The starting design is an 89-residue helical minibinder that lies along an extended stretch of helices and loops in its target, a cupin domain-containing protein from Gammaproteobacteria.

Target sequence: MSALAMTHFHPDQFLLNDYAAGSLAGAVALPIAVHLEYCSRCRAESRQLEALGAQLFEDLDPVPVADGALERLMQCLEGKTPVAPITARPAPDGLPRVLRTLVPGGLDALGWKRMGSLRATRLRFGDATREVALHHITAGGKVLEHGHSGTEITVVLNGRFSDQDGLYQQGDFLVRGPDDVHRPVAAEDSDCLCLAVLDAPIRFAGLLGRIANPFMRIHPR

Starting binder sequence: MDFEFIIDFVIELAAEMVEEEGQEQYEEYAKLLLQLTKNHELRPESEVLGFIRGFLKKFMSEEEADKLLEFLKTHSKEQIDEVLEEIKS

The predicted pose of the binder on its target:
């Protein structure tokens, strides 16, 4: 197993339990689903939890069906010829499967907004309360020190970045809450691309924060 | 695989096959399937198929459920709709 197949930062057990039960809002489920494409440990754990849910059907009583209904159904199936395989869709830019519908024309077709070494683009996910976005930091780039007024979930899609708490690589899943302050720095050797889900705006420190923060908003859609 | 279409199909199919005395169970099991498959596009396909298979096994044998699932994987939406129309007639 290569080092690139291992992730070091994961959704906590409560998030995995809720994801497996289908009880999370879609915008919260999305970064977990992305993480599972990279993390075999969390995939196995999620599958184990989902197997418990599927076992609920096995413990349930059979339902009576009308006499002859199954024989009719099976005869209908046998009378139809299989269709030739449909042409495969190309995979855009090596993105996780679950993100492909959110990036239909590829990364370059998105409306990126730049702030220094950081550029960001909002995705149309259909959540009324949360912003779903891609964040891109140029190699060696530094993001202004900022805190959070709510919860930010981040998954690294490509490259790496660091802050005072560690180094984060492809597949790593991070949750930052109120009072978390950090200054992300992309690795020198590659750009860093992340999925970000926010329920409240970030807040800049110092004089910039005093001027800008009252106007910071998220843009759910 | 269009899981929204497939899930709707198996629920409608079960409704057509169930006897009146099984209607309350069918409704309960259909609600459970819908809950388990919420956000299905965000889940691995094998897991969504597992939930669908579990639901189908309440109405038919394991062998019959596997045959139906293979049919759903290898036929067009038009052919799948034809099956439902034939069962309704």
């Amino acid at each position: 197993m290569s080092a690139l197949a291992m992730t070091h930062f994961h959704p906590d057990q409560f998030l995995l339990n809720d994801y497996a039960a289908g009880s999370l809002a879609g915008a919260v489920a999305l970064p977990i689903a992305v993480h599972l494409e990279y993390c075999s440990r969390c995939r196995a754990e999620s599958r184990q939890l989902e197997a418990l849910g599927a076992q609920l059907f096995e413990d349930l009583d059979p339902v009576p069906v009308a006499d002859g209904a199954l024989e009719r159904l099976m005869q209908c199936l046998e009378g139809k010829t299989p269709v030739a395989p449909i042409t495969a869709r190309p995979a855009p830019d090596g993105l996780p499967r679950v993100l492909r519908t959110l990036v239909p024309g590829g990364l370059d077709a998105l409306g990126w907004k730049r702030m220094g070494s950081l550029r960001a683009t909002r995705l149309r996910f259909g959540d009324a309360t949360r912003e779903v976005a891609l964040h891109h930091i140029t190699a060696g780039g530094k993001v202004l020190e900022h805190g959070h007024s709510g919860t930010e979930i981040t998954v690294v899609l490509n490259g790496r970045f660091s802050d005072q708490d560690g180094l984060y690589q492809q597949g790593d899943f991070l949750v930052r809450g109120p009072d978390d302050v950090h200054r992300p720095v992309a690795a020198e050797d590659s750009d860093c691309l992340c999925l970000a889900v926010l329920d409240a705006p970030i807040r800049f420190a110092g004089l910039l924060g005093r001027i800008a923060n009252p106007f910071m908003r998220i843009h759910p859609r | 695989m269009d899981f929204e279409f497939i899930i709707d199909f198996v629920i409608e199919l079960a409704a057509e096959m169930v006897e009146e005395e099984g209607q309350e169970q069918y409704e309960e099991y259909a609600k459970l399937l819908l809950q388990l498959t919420k956000n299905h596009e965000l889940r691995p396909e094998s897991e969504v198929l597992g939930f669908i298979r579990g639901f189908l096994k309440k109405f038919m044998s394991e062998e019959e459920a596997d045959k139906l699932l293979e049919f759903l994987k290898t036929h067009s939406k038009e052919q799948i709709d034809e099956v439902l129309e034939e069962i309704k007639s």

Every structure and outcome described here is predicted, and none has been measured. The binder's second and third helices gather around target F57, L60 and V63, while the loop between them reaches the target segment from Y19 to L30. Its first, fourth and fifth helices cover the target helix bearing L70, L73 and L77. This design is the current lead until a variant improves on it.

Round 1 makes E47Q/F51Y in the binder's third helix. E47 rests against the like-charged target E50, and F51 lies on target E50 and A54. Set against the current lead, the variant is predicted to bind better, and both changes are carried forward. Q47 still touches target E50, while Y51 meets target G53 and A54 and hydrogen bonds to the backbone of A20. Binder R43 loses its salt bridge to target E50 but settles against Y19. Relief of repulsion, the new hydrogen bond, or both may explain the gain.

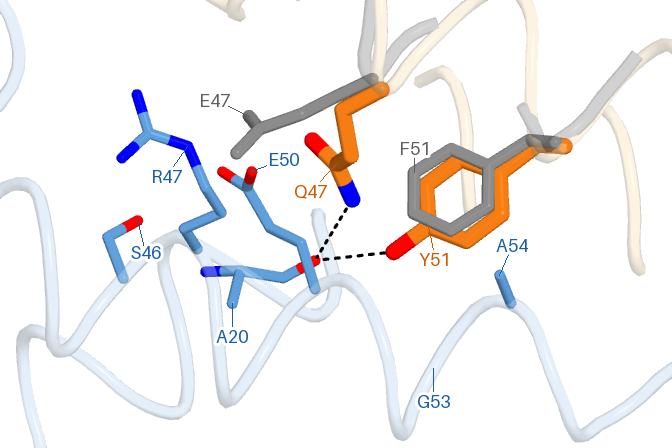
E47Q/F51Y near target A20, E50, G53 and A54, with old side chains gray, new ones orange and target residues blue. In every panel, a dashed line is a polar contact in that particular model; only those that persist from model to model count as bonds in the text.

Round 2 tries Q35L/K58M. Binder Q35 hydrogen bonds to the backbone of target G22, and binder K58 both leans on target F57 and L60 and bonds to their backbone. The predicted consequence for complex formation is a loss. L35 only grazes target A21 and G22, and M58 keeps the packing without the side-chain hydrogen bonds. Removing polar partners of the target backbone probably does the harm, though the two changes cannot be weighed separately.

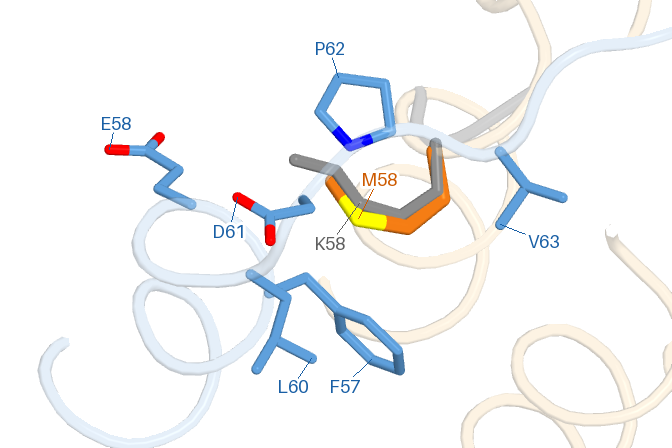
K58M beside target F57, L60 and V63.

Round 3 makes L42F, at a loop leucine nestled among target G26, A29, L30 and V98. What it produces is essentially unaltered predicted binding, so leucine stays. F42 trades target V98 for F125 and keeps its other neighbors, suggesting that this hydrophobic patch accepts a ring without rewarding it.

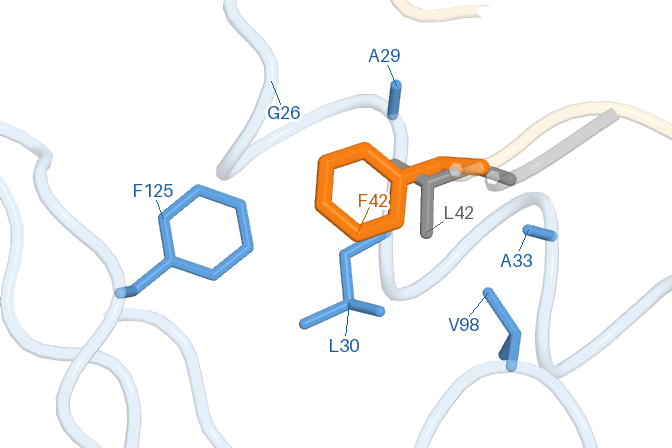
L42F among target G26, A29, L30, V98 and F125.

Round 4 reverses a charge in the fifth helix with E82R, where the glutamate only brushes target K80. The modelled interface is plausibly as stable as before, and the change is not kept. R82 is just as loosely associated with target K80, which may be why its charge matters so little.

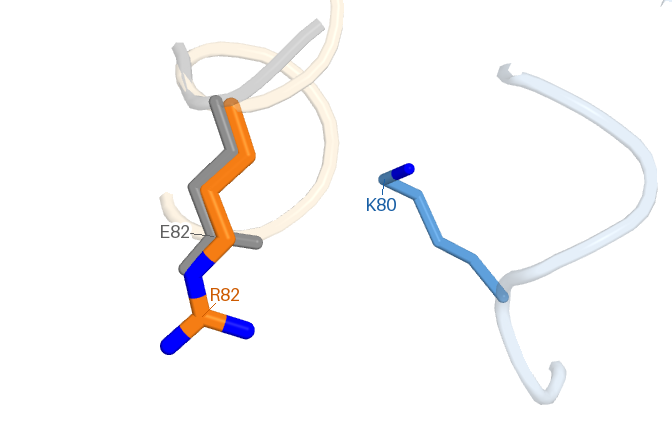
E82R near target K80.

Round 5 makes S89V at the binder's C-terminus, where serine has a glancing contact with target R72. Compared with the current lead, the variant shows about the same predicted binding and is set aside. V89 finds no lasting partner on the target, so its added hydrophobic surface probably goes unused.

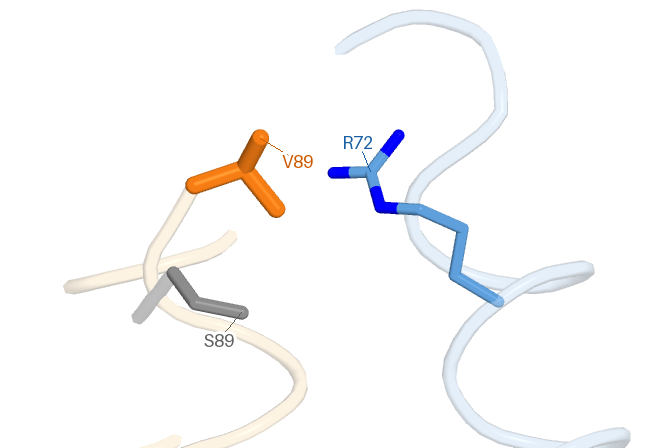
S89V near target R72.

Round 6 tests N39S, shortening a loop residue that hydrogen bonds to the backbone of target L24. The computed effect on complex formation is a loss, and asparagine stays. S39 makes no stable contact, and nearby binder L42 and R43 lose their packing against target V98 and Y19, respectively. Serine is probably too short to make a bond that helps seat the loop.

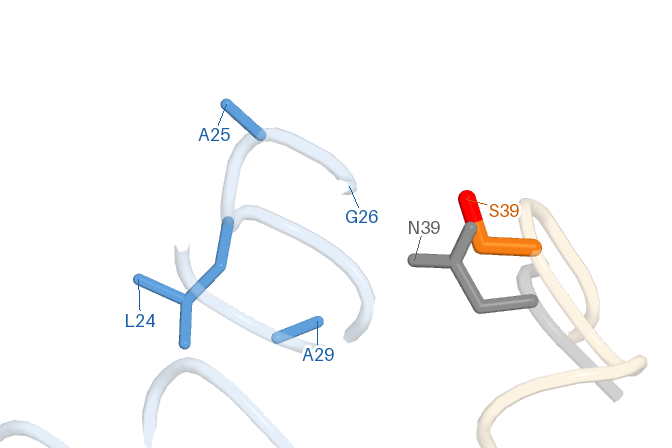
N39S beside target L24, A25, G26 and A29.

Round 7 makes M17L/Q25L. Binder M17 sits against target V65, A69 and L70, and binder Q25 touches target V63. The pair leaves predicted binding much the same and is not adopted. L17 gives up target V65 but retains the main-chain hydrogen bond to A66, and L25 still touches target V63. Both sites seem to tolerate leucine, although opposing effects could cancel.

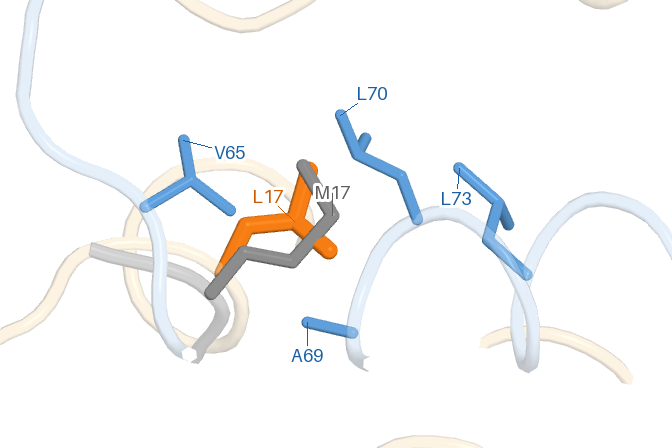
M17L against target V65, A69, L70 and L73.

Round 8 tries L32I/K58F. Binder L32 rests on target F57, and K58 supplies its hydrogen bonds to the backbone of target F57 and L60. The modelled interface is plausibly less stable afterward, so the current lead stands. Both new residues touch target F57, but a phenyl ring cannot donate hydrogen bonds. As in round 2, the loss of lysine's amino group is a likely cause, though neither round isolates it.

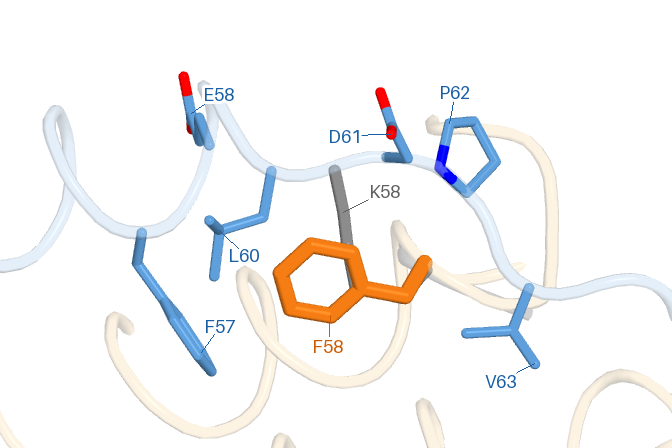
K58F beside target F57, L60 and V63.

Round 9 makes M17Y/Y51H. M17 lies on target V65, A69 and L70, while Y51 touches target G53 and A54 and bonds to the backbone of A20. Against the current lead, predicted binding is indistinguishable, and neither change is kept. Y17 adds contact with target L73 and a hydrogen bond to the backbone of A69. H51 bonds to target E50 in place of A20. A gain at one site may offset a loss at the other, or both may be neutral.

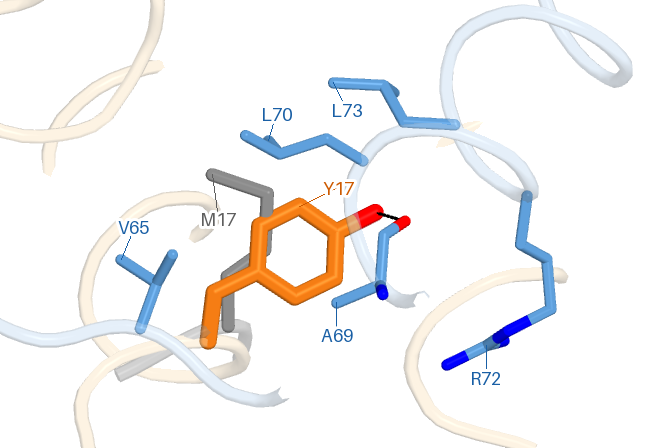
M17Y against target V65, A69, L70 and L73.

Round 10 makes Y29N in the second helix, where tyrosine covers target L60 and V63 and hydrogen bonds to the backbone of D61. For complex formation, the prediction is a gain, and N29 joins the current lead. It touches only target L60, while binder L33 now reaches target F57 and binder K57 loses its salt bridge to target E58. Removing the ring may let the helix settle better, but the contacts alone do not explain the improvement.

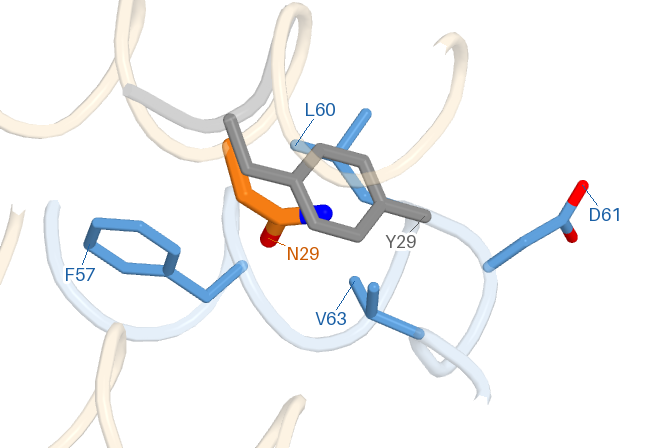
Y29N near target F57, L60, D61 and V63.

Round 11 tests L33Y, at the leucine now resting on target F57. It yields no appreciable difference in predicted binding, and leucine is retained. Y33 meets the same target ring, so an aliphatic side chain seems sufficient here.

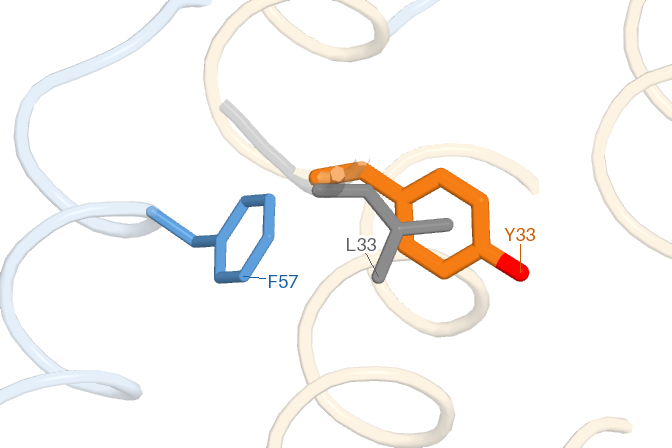
L33Y against target F57.

Round 12 alters binder loops with E21L/K38P. E21 skims target P64, and K38 lies against target G22. After these changes the computed interface is plausibly less stable, and both are discarded. L21 has no persistent contact. P38 still meets target G22, but binder Q35 loses its hydrogen bonds to the backbone of target A21 and G22. Proline may constrain the loop unfavorably, although E21L could also contribute.

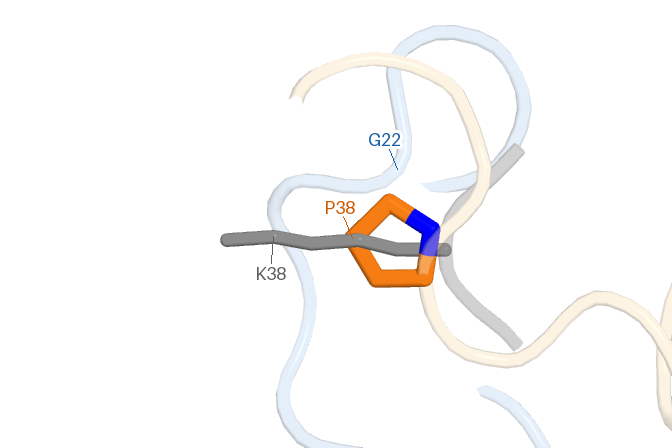
K38P beside target G22.

Round 13 makes R43L/Q47V. Binder R43 lies along target Y19 and A20 and hydrogen bonds to their backbone, while Q47 touches target E50. Set beside the current lead, the variant is far inferior in predicted binding. V47 still meets target E50, but L43 keeps only its packing against target Y19, and binder Q35 and K38 lose their hold around target G22. The arginine may anchor this whole region, though its share of the loss is not isolated here.

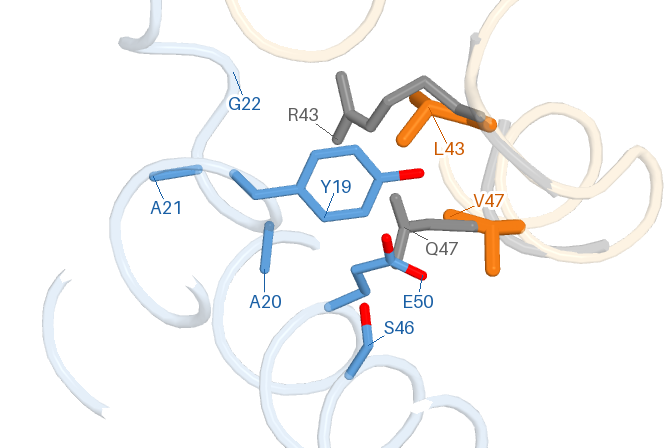
R43L/Q47V near target Y19, A20, G22 and E50.

Round 14 tries Y51F/E86R. The Y51 hydroxyl bonds to the backbone of target A20, and binder E86 touches target C76 and forms a salt bridge with K80. The expected consequence for complex formation is a loss, so neither change is kept. F51 gives up the hydrogen bond and contact with target A54, while R86 places a positive charge beside target K80. Either could account for the decline.

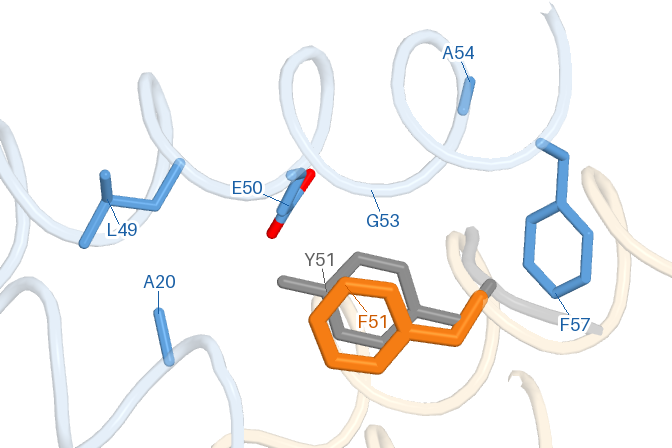
Y51F near target A20, E50, G53 and A54.

Round 15 makes R43W alone, replacing the arginine that bonds to the backbone of target Y19 and A20. What it produces is much weaker predicted binding, and arginine stays. W43 touches target Y19 and G22 and even hydrogen bonds to Y19, but the original backbone bonds are gone. Bulk apparently cannot substitute for a guanidinium group able to reach neighboring carbonyls.

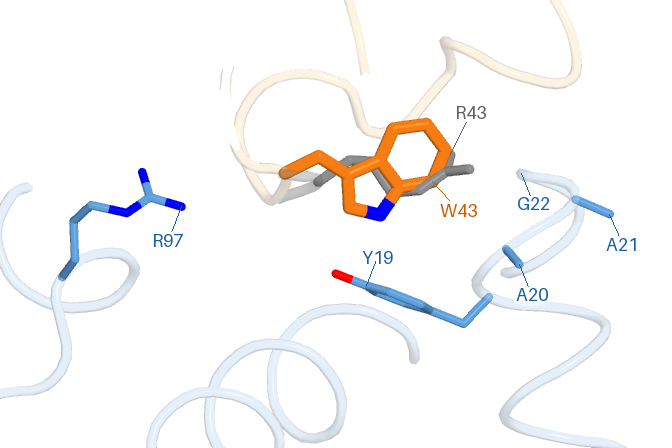
R43W beside target Y19, A20, A21 and G22.

Round 16 makes N29Y/R43M. N29 touches target L60, and R43 grips the backbone of target Y19 and A20. The modelled interface is plausibly far less stable, and the current lead stands. Y29 recovers its earlier contacts, while M43 scarcely reaches target Y19. Undoing round 10 probably costs something, but the size of the drop resembles the other arginine replacements and points to the missing backbone bonds.

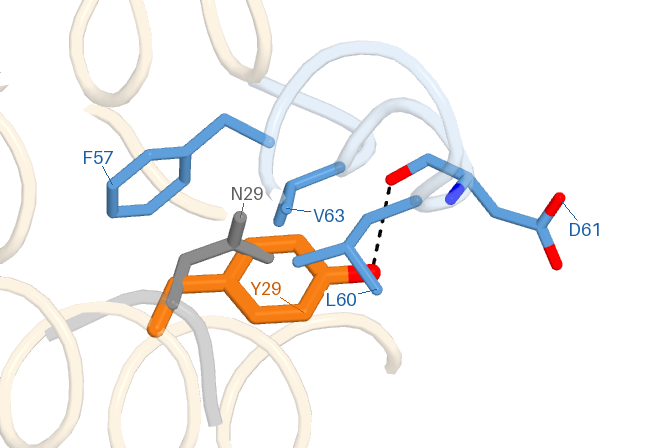
N29Y near target F57, L60, D61 and V63.

Round 17 makes A14P/V18M. Binder A14, in the first helix, has no regular contact with the target, and V18, in the following loop, touches target V63. Compared with the current lead, the variant is superior in predicted binding, and both changes are kept. P14 stays clear of the target and M18 still meets target V63. Elsewhere, binder Y26 reaches target V63, binder N29 bonds to the backbone of target D61, and binder K58 touches target P62, while binder I87 loses a main-chain bond to target R72. Either change may have adjusted the fit against this target loop.

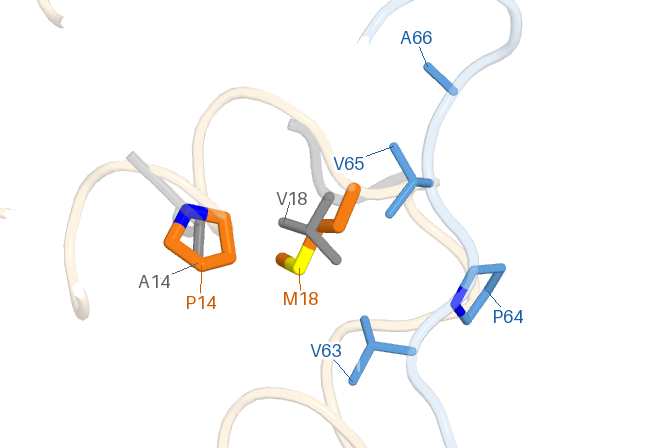
A14P/V18M near target V63, P64, V65 and A66.

The best design overall carries A14P/V18M/Y29N/E47Q/F51Y. It is predicted to bind far better than the starting design, and its interface is modelled with confidence.

Final binder sequence: MDFEFIIDFVIELPAEMMEEEGQEQYEENAKLLLQLTKNHELRPESQVLGYIRGFLKKFMSEEEADKLLEFLKTHSKEQIDEVLEEIKS

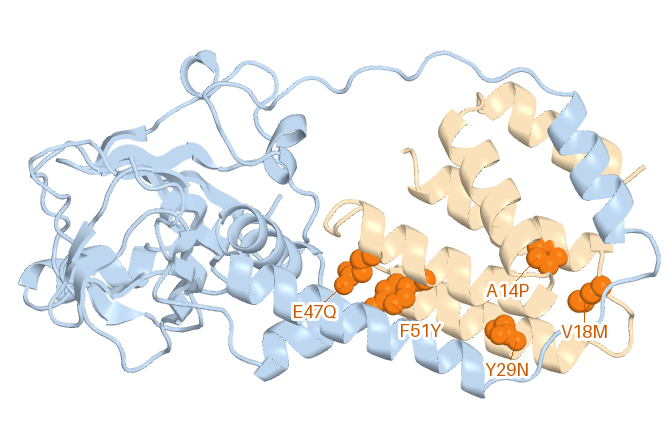
The final complex, with the target pale blue, the binder pale orange and side chains that differ from the start as orange spheres.

For this target, the predictions favor a binder that offers hydrogen bonds to exposed backbone. The clearest requirement is arginine at binder position 43, facing target Y19 and A20, followed by asparagine at 39, facing target L24. Paired changes also support lysine at 58 and, more tentatively, glutamine at 35 and tyrosine at 51. They likewise suggest avoiding like charges, with neutral Q47 beside target E50 and acidic E86 beside target K80.

Around these polar contacts, the favored designs cover the target's hydrophobic surface: binder M17 on target V65 and L70, binder L32 and L33 on target F57, and binder L42 on target A29 and L30. Aromatic replacements at binder positions 17, 33 and 42 bring no evident predicted benefit, nor do the changes tried at peripheral positions 82 and 89. The predictions prefer asparagine to tyrosine at 29 and favor P14 together with M18, while disfavoring P38 together with L21. Above all, they argue against trading the backbone-binding side chains at 43 and 58 for hydrophobic bulk.